Interviewer: The target is an Asgard group protein containing a PEP-utilising enzyme mobile domain: MFITIGIQMKKLGKGLSCASDKEVIGELVFIKTVQDVIALFDNAKGRICAVEDAGTTTLGPILQDLSGVICTTGGSGSHLAIVSREYDLPCIMALDMKPKKLKSLDGKNVKIVTKDDNLGILYLVDD

The starting minibinder is: PTEAERAADRRARGAQMVRLHRQDIRFYLRQLAKMKKGSKDWKRIARMIARFRRNIREVLLKYQ

Backbone model:
Amino acid sequence: MFITIGIQMKKLGKGLSCASDKEVIGELVFIKTVQDVIALFDNAKGRICAVEDAGTTTLGPILQDLSGVICTTGGSGSHLAIVSREYDLPCIMALDMKPKKLKSLDGKNVKIVTKDDNLGILYLVDD
Amino acid sequence: PTEAERAADRRARGAQMVRLHRQDIRFYLRQLAKMKKGSKDWKRIARMIARFRRNIREVLLKYQ
Repeated sequence: MFITIGIQMKKLGKGLSCASDKEVIGELVFIKTVQDVIALFDNAKGRICAVEDAGTTTLGPILQDLSGVICTTGGSGSHLAIVSREYDLPCIMALDMKPKKLKSLDGKNVKIVTKDDNLGILYLVDD
Repeated sequence: PTEAERAADRRARGAQMVRLHRQDIRFYLRQLAKMKKGSKDWKRIARMIARFRRNIREVLLKYQ
């Protein structure tokens, strides 16, 4: 196994992909309230946002700026998934991760890998 | 699929996008109403709403 110092990827979980084959890396921002979105509005470019509720419209205002979205609930028919697909935004729905673990990733670098077979995989990159 | 089927699919996707953006506008209008007019957060929400209104116009043009 070949490992470069300072680069390490650990599979964190998987879920349902909403986009074509894509790989994106970004700093994960955990979003729970509308205030979290307002605070991020002018600095959303390149971020990967993590949410627990796929039926809210909380991320809508910043979706087109993001590099990716992950959500522990919902499915391919959820509002978040539909809008993400239209923006060609990498998206994982129904991520198989406990909410406490997802929140602990706030601020860390993660990677989303999406596949045509509805599979989305989340990796921890953390430089 | 035929051209008629592709056009119908585009219109359906467009209508759904408009509906979802209008939901976002209504949500953020409610948040705006709770804030002091002219405050930093008020101004940010106002810009968010304006962006959604522009997105709706772009969707209507794109999916005609």

Where do they meet?

Designer: Two binder helices cover a site comprising the target's helical stretch from Val34 to Phe41, a loop from Thr56 to Pro61, nearby Gln64 and Asp65, and a helical face from His79 to Tyr87. Every structure and outcome here is computed, not measured.

Interviewer: Binder Met17 packs against target Val83 and Glu86, and binder Phe52 against target Gly60 and Pro61. Does M17F/F52N improve on the start, our baseline?

Designer: No, predicted binding declines. The mutant cannot be placed reliably, so contacts offer no explanation, and neither change can be blamed alone.

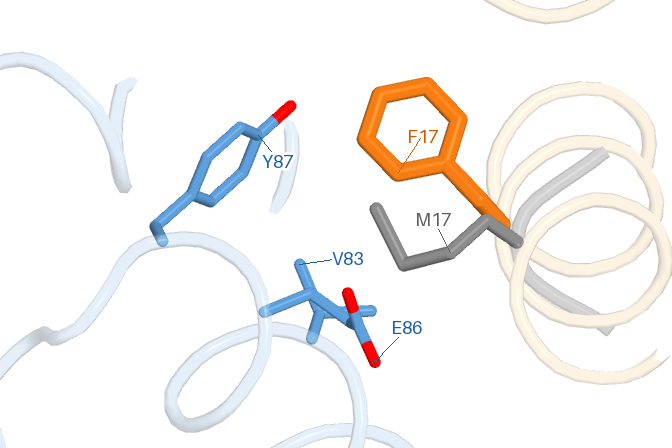
M17F laid onto the baseline pose near target Val83, Glu86 and Tyr87, with the old side chain gray, the new orange and target residues blue. In every panel, a dashed line is a polar contact in that particular model; the text follows the consensus of the predictions, so the two can differ.

Interviewer: Leu20, in the binder's first helix, rests on target His79, Ile82 and Val83. Any benefit from L20P?

Designer: None, it's a large predicted liability. No dependable pose emerges. Proline lacks a backbone amide hydrogen and probably disrupts the helix.

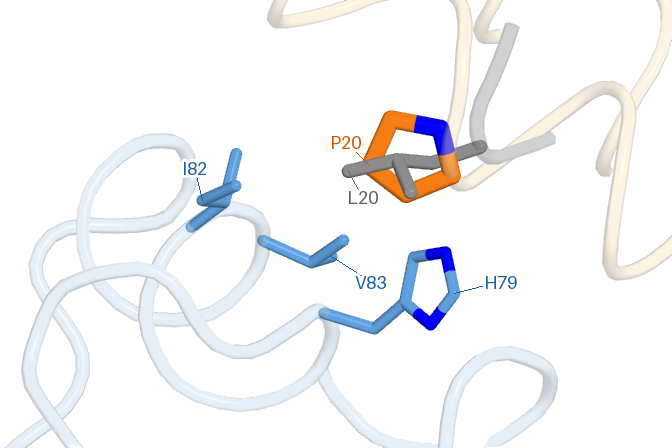
L20P beside target His79, Ile82 and Val83.

Interviewer: Binder Asp24 hydrogen-bonds to target Thr57. How would affinity compare with D24L?

Designer: Predicted affinity is comparable. Leucine gives up that bond and meets target Gly60, perhaps an even trade. Target Glu86 also switches its salt bridge from binder Arg13 to Lys62.

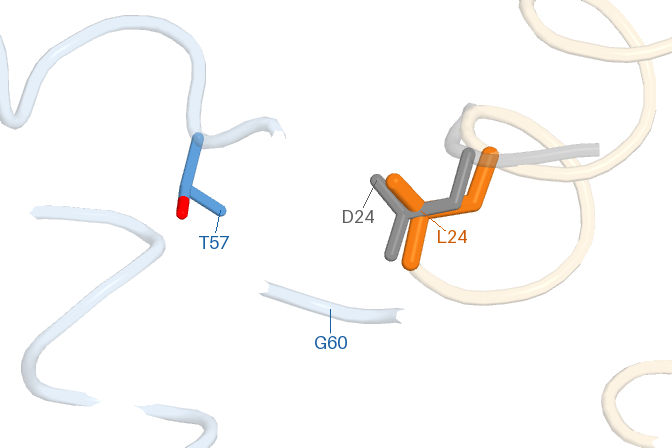
D24L beside target Thr57 and Gly60.

Interviewer: Arg44, in the binder's second helix, touches target Ile38 and forms a salt bridge with Asp42. What is predicted for R44A?

Designer: Improvement. Alanine still touches target Ile38. The bridge may be dispensable because binder Arg47 also pairs with target Asp42, and alanine suits a helix. This becomes the baseline.

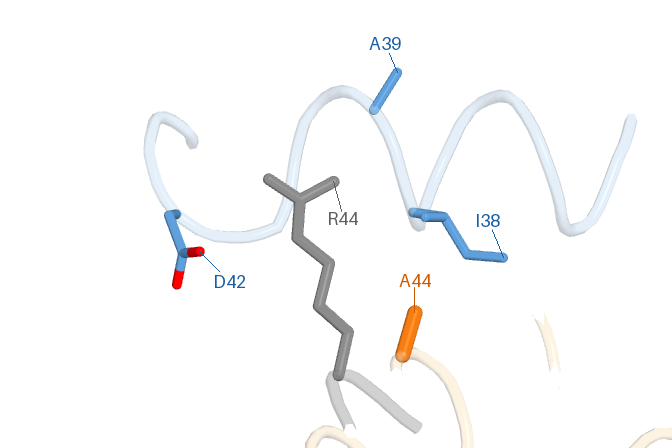
R44A beside target Ile38, Ala39 and Asp42.

Interviewer: Binder Gln31 lies against target Val34, and binder Ile45 against target Ile38. Does Q31E/I45L weaken binding?

Designer: No, modelled binding is stronger. Both positions keep their partners, while binder Met48 gains target Val37 and binder Ala44 leaves target Ile38. The hydrophobic patch may fit better, though I can't credit either change alone. Both join the baseline.

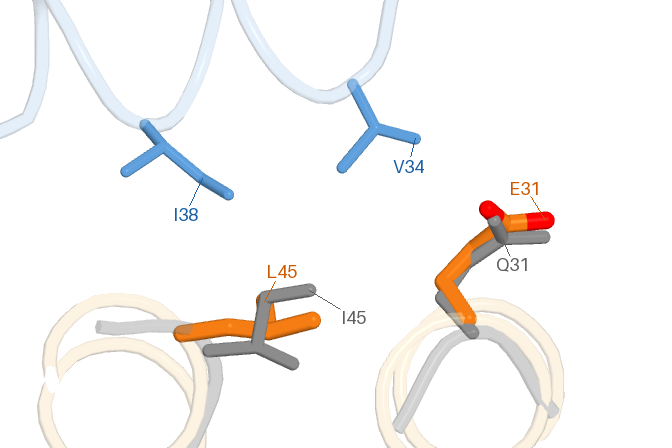
Q31E/I45L beside target Val34 and Ile38.

Interviewer: Binder Lys62 hydrogen-bonds to the backbone of target Glu86. Is the binder worse after K62H?

Designer: No, it's expected to bind about the same. Histidine makes no lasting contact, suggesting that this bond contributes little. The baseline keeps lysine.

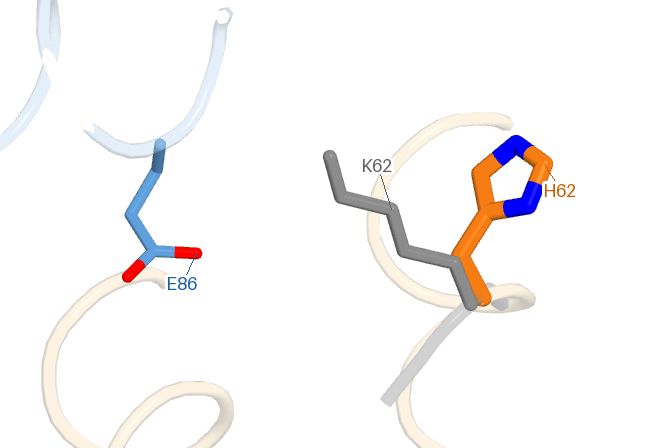
K62H beside target Glu86.

Interviewer: Binder Phe27 sits against target Val34 and Thr58. Does F27Y improve binding over the baseline?

Designer: No, computed binding declines. Tyrosine keeps target Val34 but exchanges Thr58 for Thr57. Accommodating the added hydroxyl may pull the ring out of a better position.

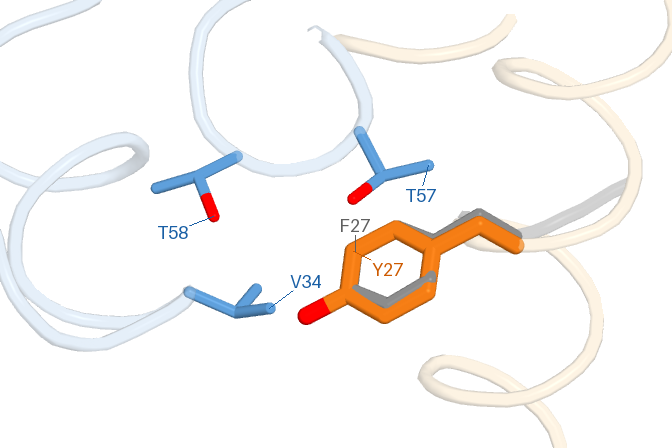
F27Y beside target Val34, Thr57 and Thr58.

Interviewer: Binder Asp41 only grazes target Gln35 and Ile38. Any benefit from D41Y?

Designer: No predicted benefit, and no harm. Tyrosine leans on target Gln35, a contact probably too peripheral to matter.

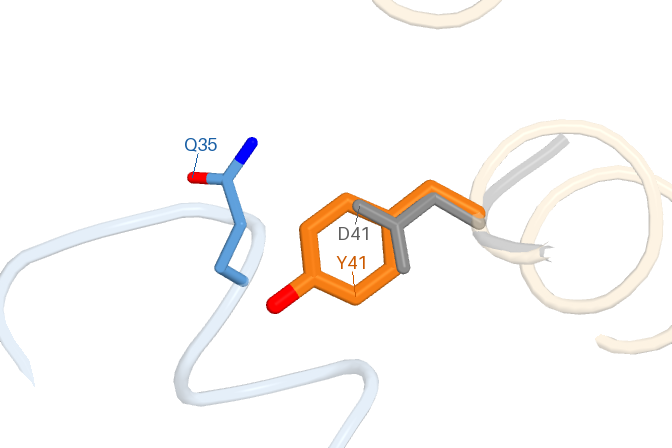
D41Y beside target Gln35.

Interviewer: Binder Val59 contacts target Tyr87. Imagine the baseline with only V59A added. How does affinity compare?

Designer: It's modelled as roughly unchanged. Alanine still reaches that ring, so valine's extra methyl groups seem unnecessary.

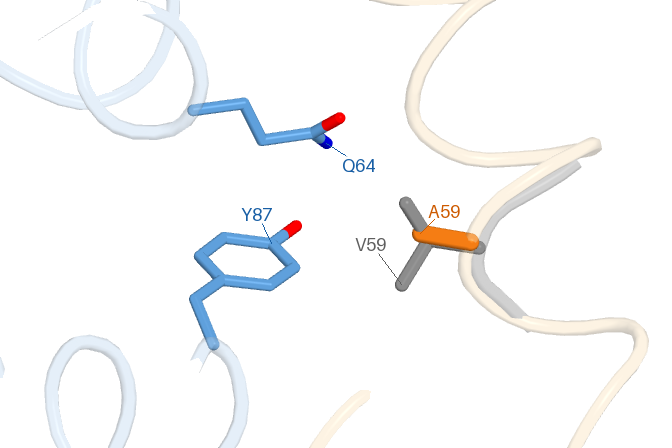
V59A beside target Gln64 and Tyr87.

Interviewer: The baseline still has Val59 against target Tyr87, and its Leu20 against target His79, Ile82 and Val83. What is the consequence of L20F/V59A?

Designer: None is predicted. Both positions keep those partners, although binder Gln23 loses a hydrogen bond to target His79. Since V59A alone is neutral, phenylalanine appears tolerated. Neither change is kept.

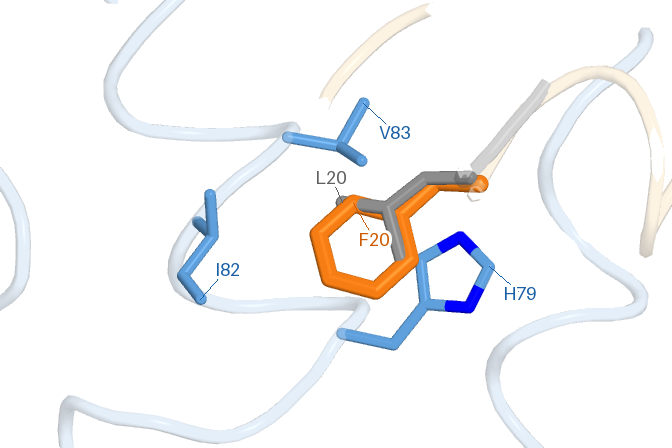
L20F beside target His79, Ile82 and Val83.

Interviewer: Back to binder Asp41, at the fringe of target Gln35 and Ile38. Does D41L make a weaker binder?

Designer: No, predicted binding is unchanged. Leucine packs against both, but as with tyrosine, extra contact at this edge seems to buy nothing. Aspartate stays.

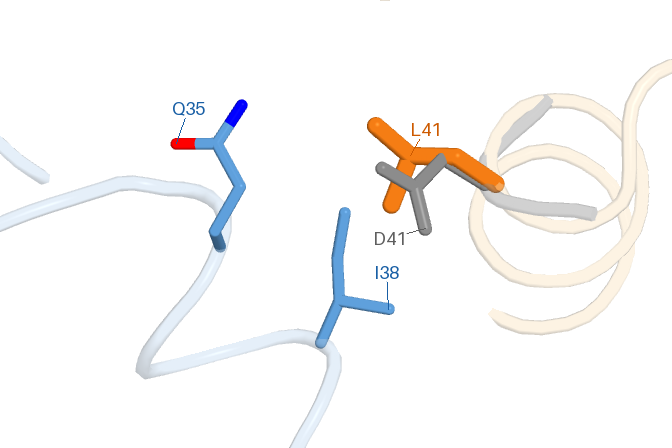
D41L beside target Gln35 and Ile38.

Interviewer: Binder Glu31 touches target Val34. Binder Arg51 lies against target Phe41, hydrogen-bonds to its backbone and forms a salt bridge with target Asp65. Is E31D/R51A worse than the baseline?

Designer: Yes, it's predicted to bind far worse. The shorter aspartate holds no stable contact, and alanine meets only target Pro61. The pose shifts, with binder Phe27 leaving target Val34 and Thr58, and binder His21 losing its bond to target Tyr87. Losing an arginine anchor is a plausible cause, but the two changes aren't separated.

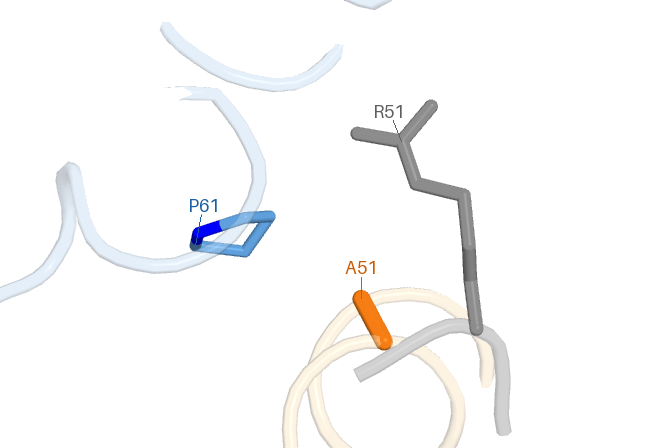
R51A near target Pro61, with the old binder laid onto the new pose.

Interviewer: Binder Arg13 forms a salt bridge with target Glu86, and binder Leu20 covers target His79, Ile82 and Val83. Does R13K/L20Y improve binding?

Designer: No, modelled binding declines. Lysine hardly reaches target Glu86, tyrosine misses target Ile82, and binder Gln23 and Asp24 lose hydrogen bonds to target His79. Either the lost bridge or the larger, more polar ring could be responsible.

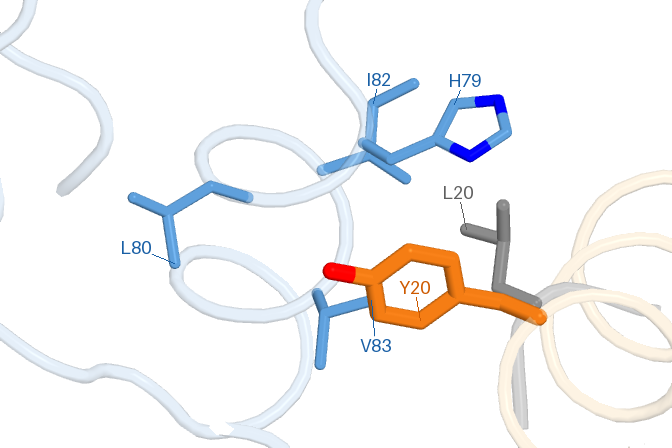
L20Y beside target His79, Leu80, Ile82 and Val83.

Interviewer: Binder Phe52 lies over the target loop at Gly60 and Pro61. Any benefit from F52L?

Designer: Yes, a predicted benefit. Leucine keeps both contacts. Among other rearrangements, binder Arg51 gains a hydrogen bond to the backbone of target Pro61 and stops packing against target Phe41. A smaller hydrophobic side chain may let the helix settle against the loop. F52L joins the baseline.

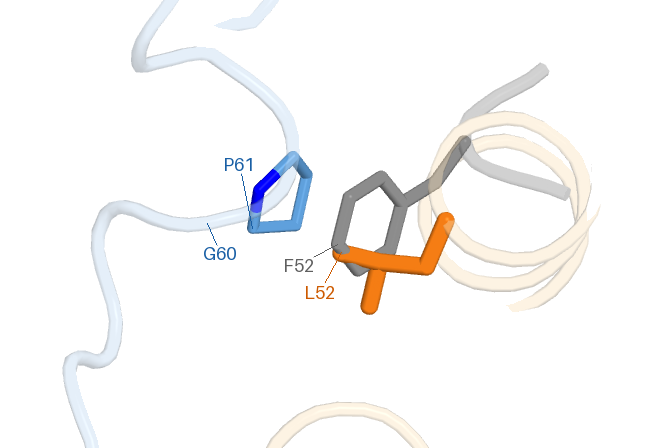
F52L beside target Gly60 and Pro61.

Interviewer: Binder Met48 nestles among target Val37, Ile38, Phe41 and Pro61. How would affinity compare with M48W?

Designer: Predicted affinity is far lower. Tryptophan keeps those partners and adds target Ile62, but binder Arg51 and Leu52 lose packing against target Pro61 and Gly60, respectively. The rigid ring probably wedges apart surfaces that flexible methionine fits between.

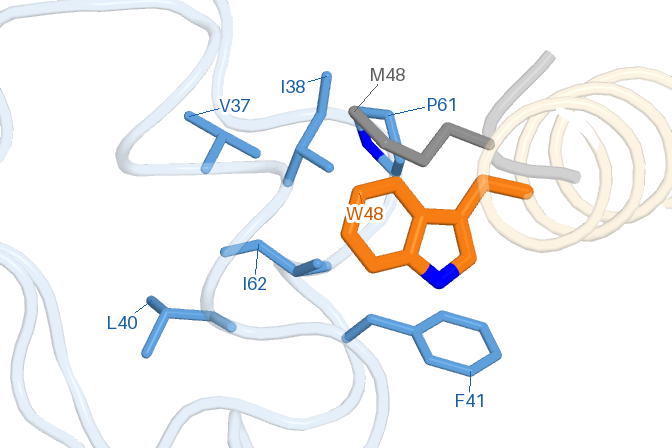
M48W among target Val37, Ile38, Leu40, Phe41, Pro61 and Ile62.

Interviewer: Binder Leu45 rests on target Ile38. What follows from L45F?

Designer: Decline, predicted to be large. Phenylalanine adds target Val34, but binder Glu31 loses that partner, binder Asp41 leaves target Ile38, and binder Asp24 loses its bond to target His79. The ring likely crowds its neighbours.

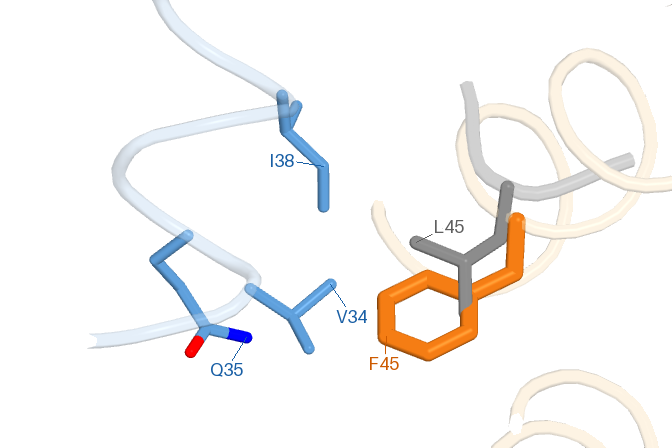
L45F beside target Val34, Gln35 and Ile38.

Interviewer: Which design is best overall?

Designer: The Q31E/R44A/I45L/F52L mutant, predicted to bind far better than the start, with a confidently modelled interface: PTEAERAADRRARGAQMVRLHRQDIRFYLRELAKMKKGSKDWKALARMIARLRRNIREVLLKYQ

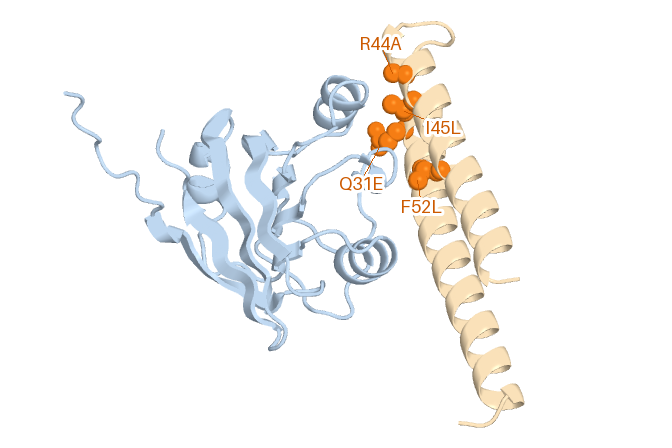
The final complex, with the target pale blue, the binder pale orange and side chains differing from the start as orange spheres.

Interviewer: So what does this target want from a binder?

Designer: The predictions favor moderately sized hydrophobic side chains on the binder's second helix: Leu45 against target Ile38, Met48 between the target's helix and loop, and Leu52 over target Gly60 and Pro61. Alanine suits binder position 44. On the first helix, they favor Phe27 against target Val34 and Thr58, and leucine or phenylalanine at position 20 against target His79, Ile82 and Val83.

Around that core, the best model pairs binder Arg51 with target Asp65, binder Arg47 with target Asp42, and binder Arg13 with target Glu86, though no mutant isolates these bridges. Binder positions 24, 41, 59 and 62 tolerate the changes tried, without gain.

The predictions argue against proline at binder position 20, an added hydroxyl at 27, and bulky aromatic rings at 45 and 48, where touching more of the target comes with a large drop in expected binding.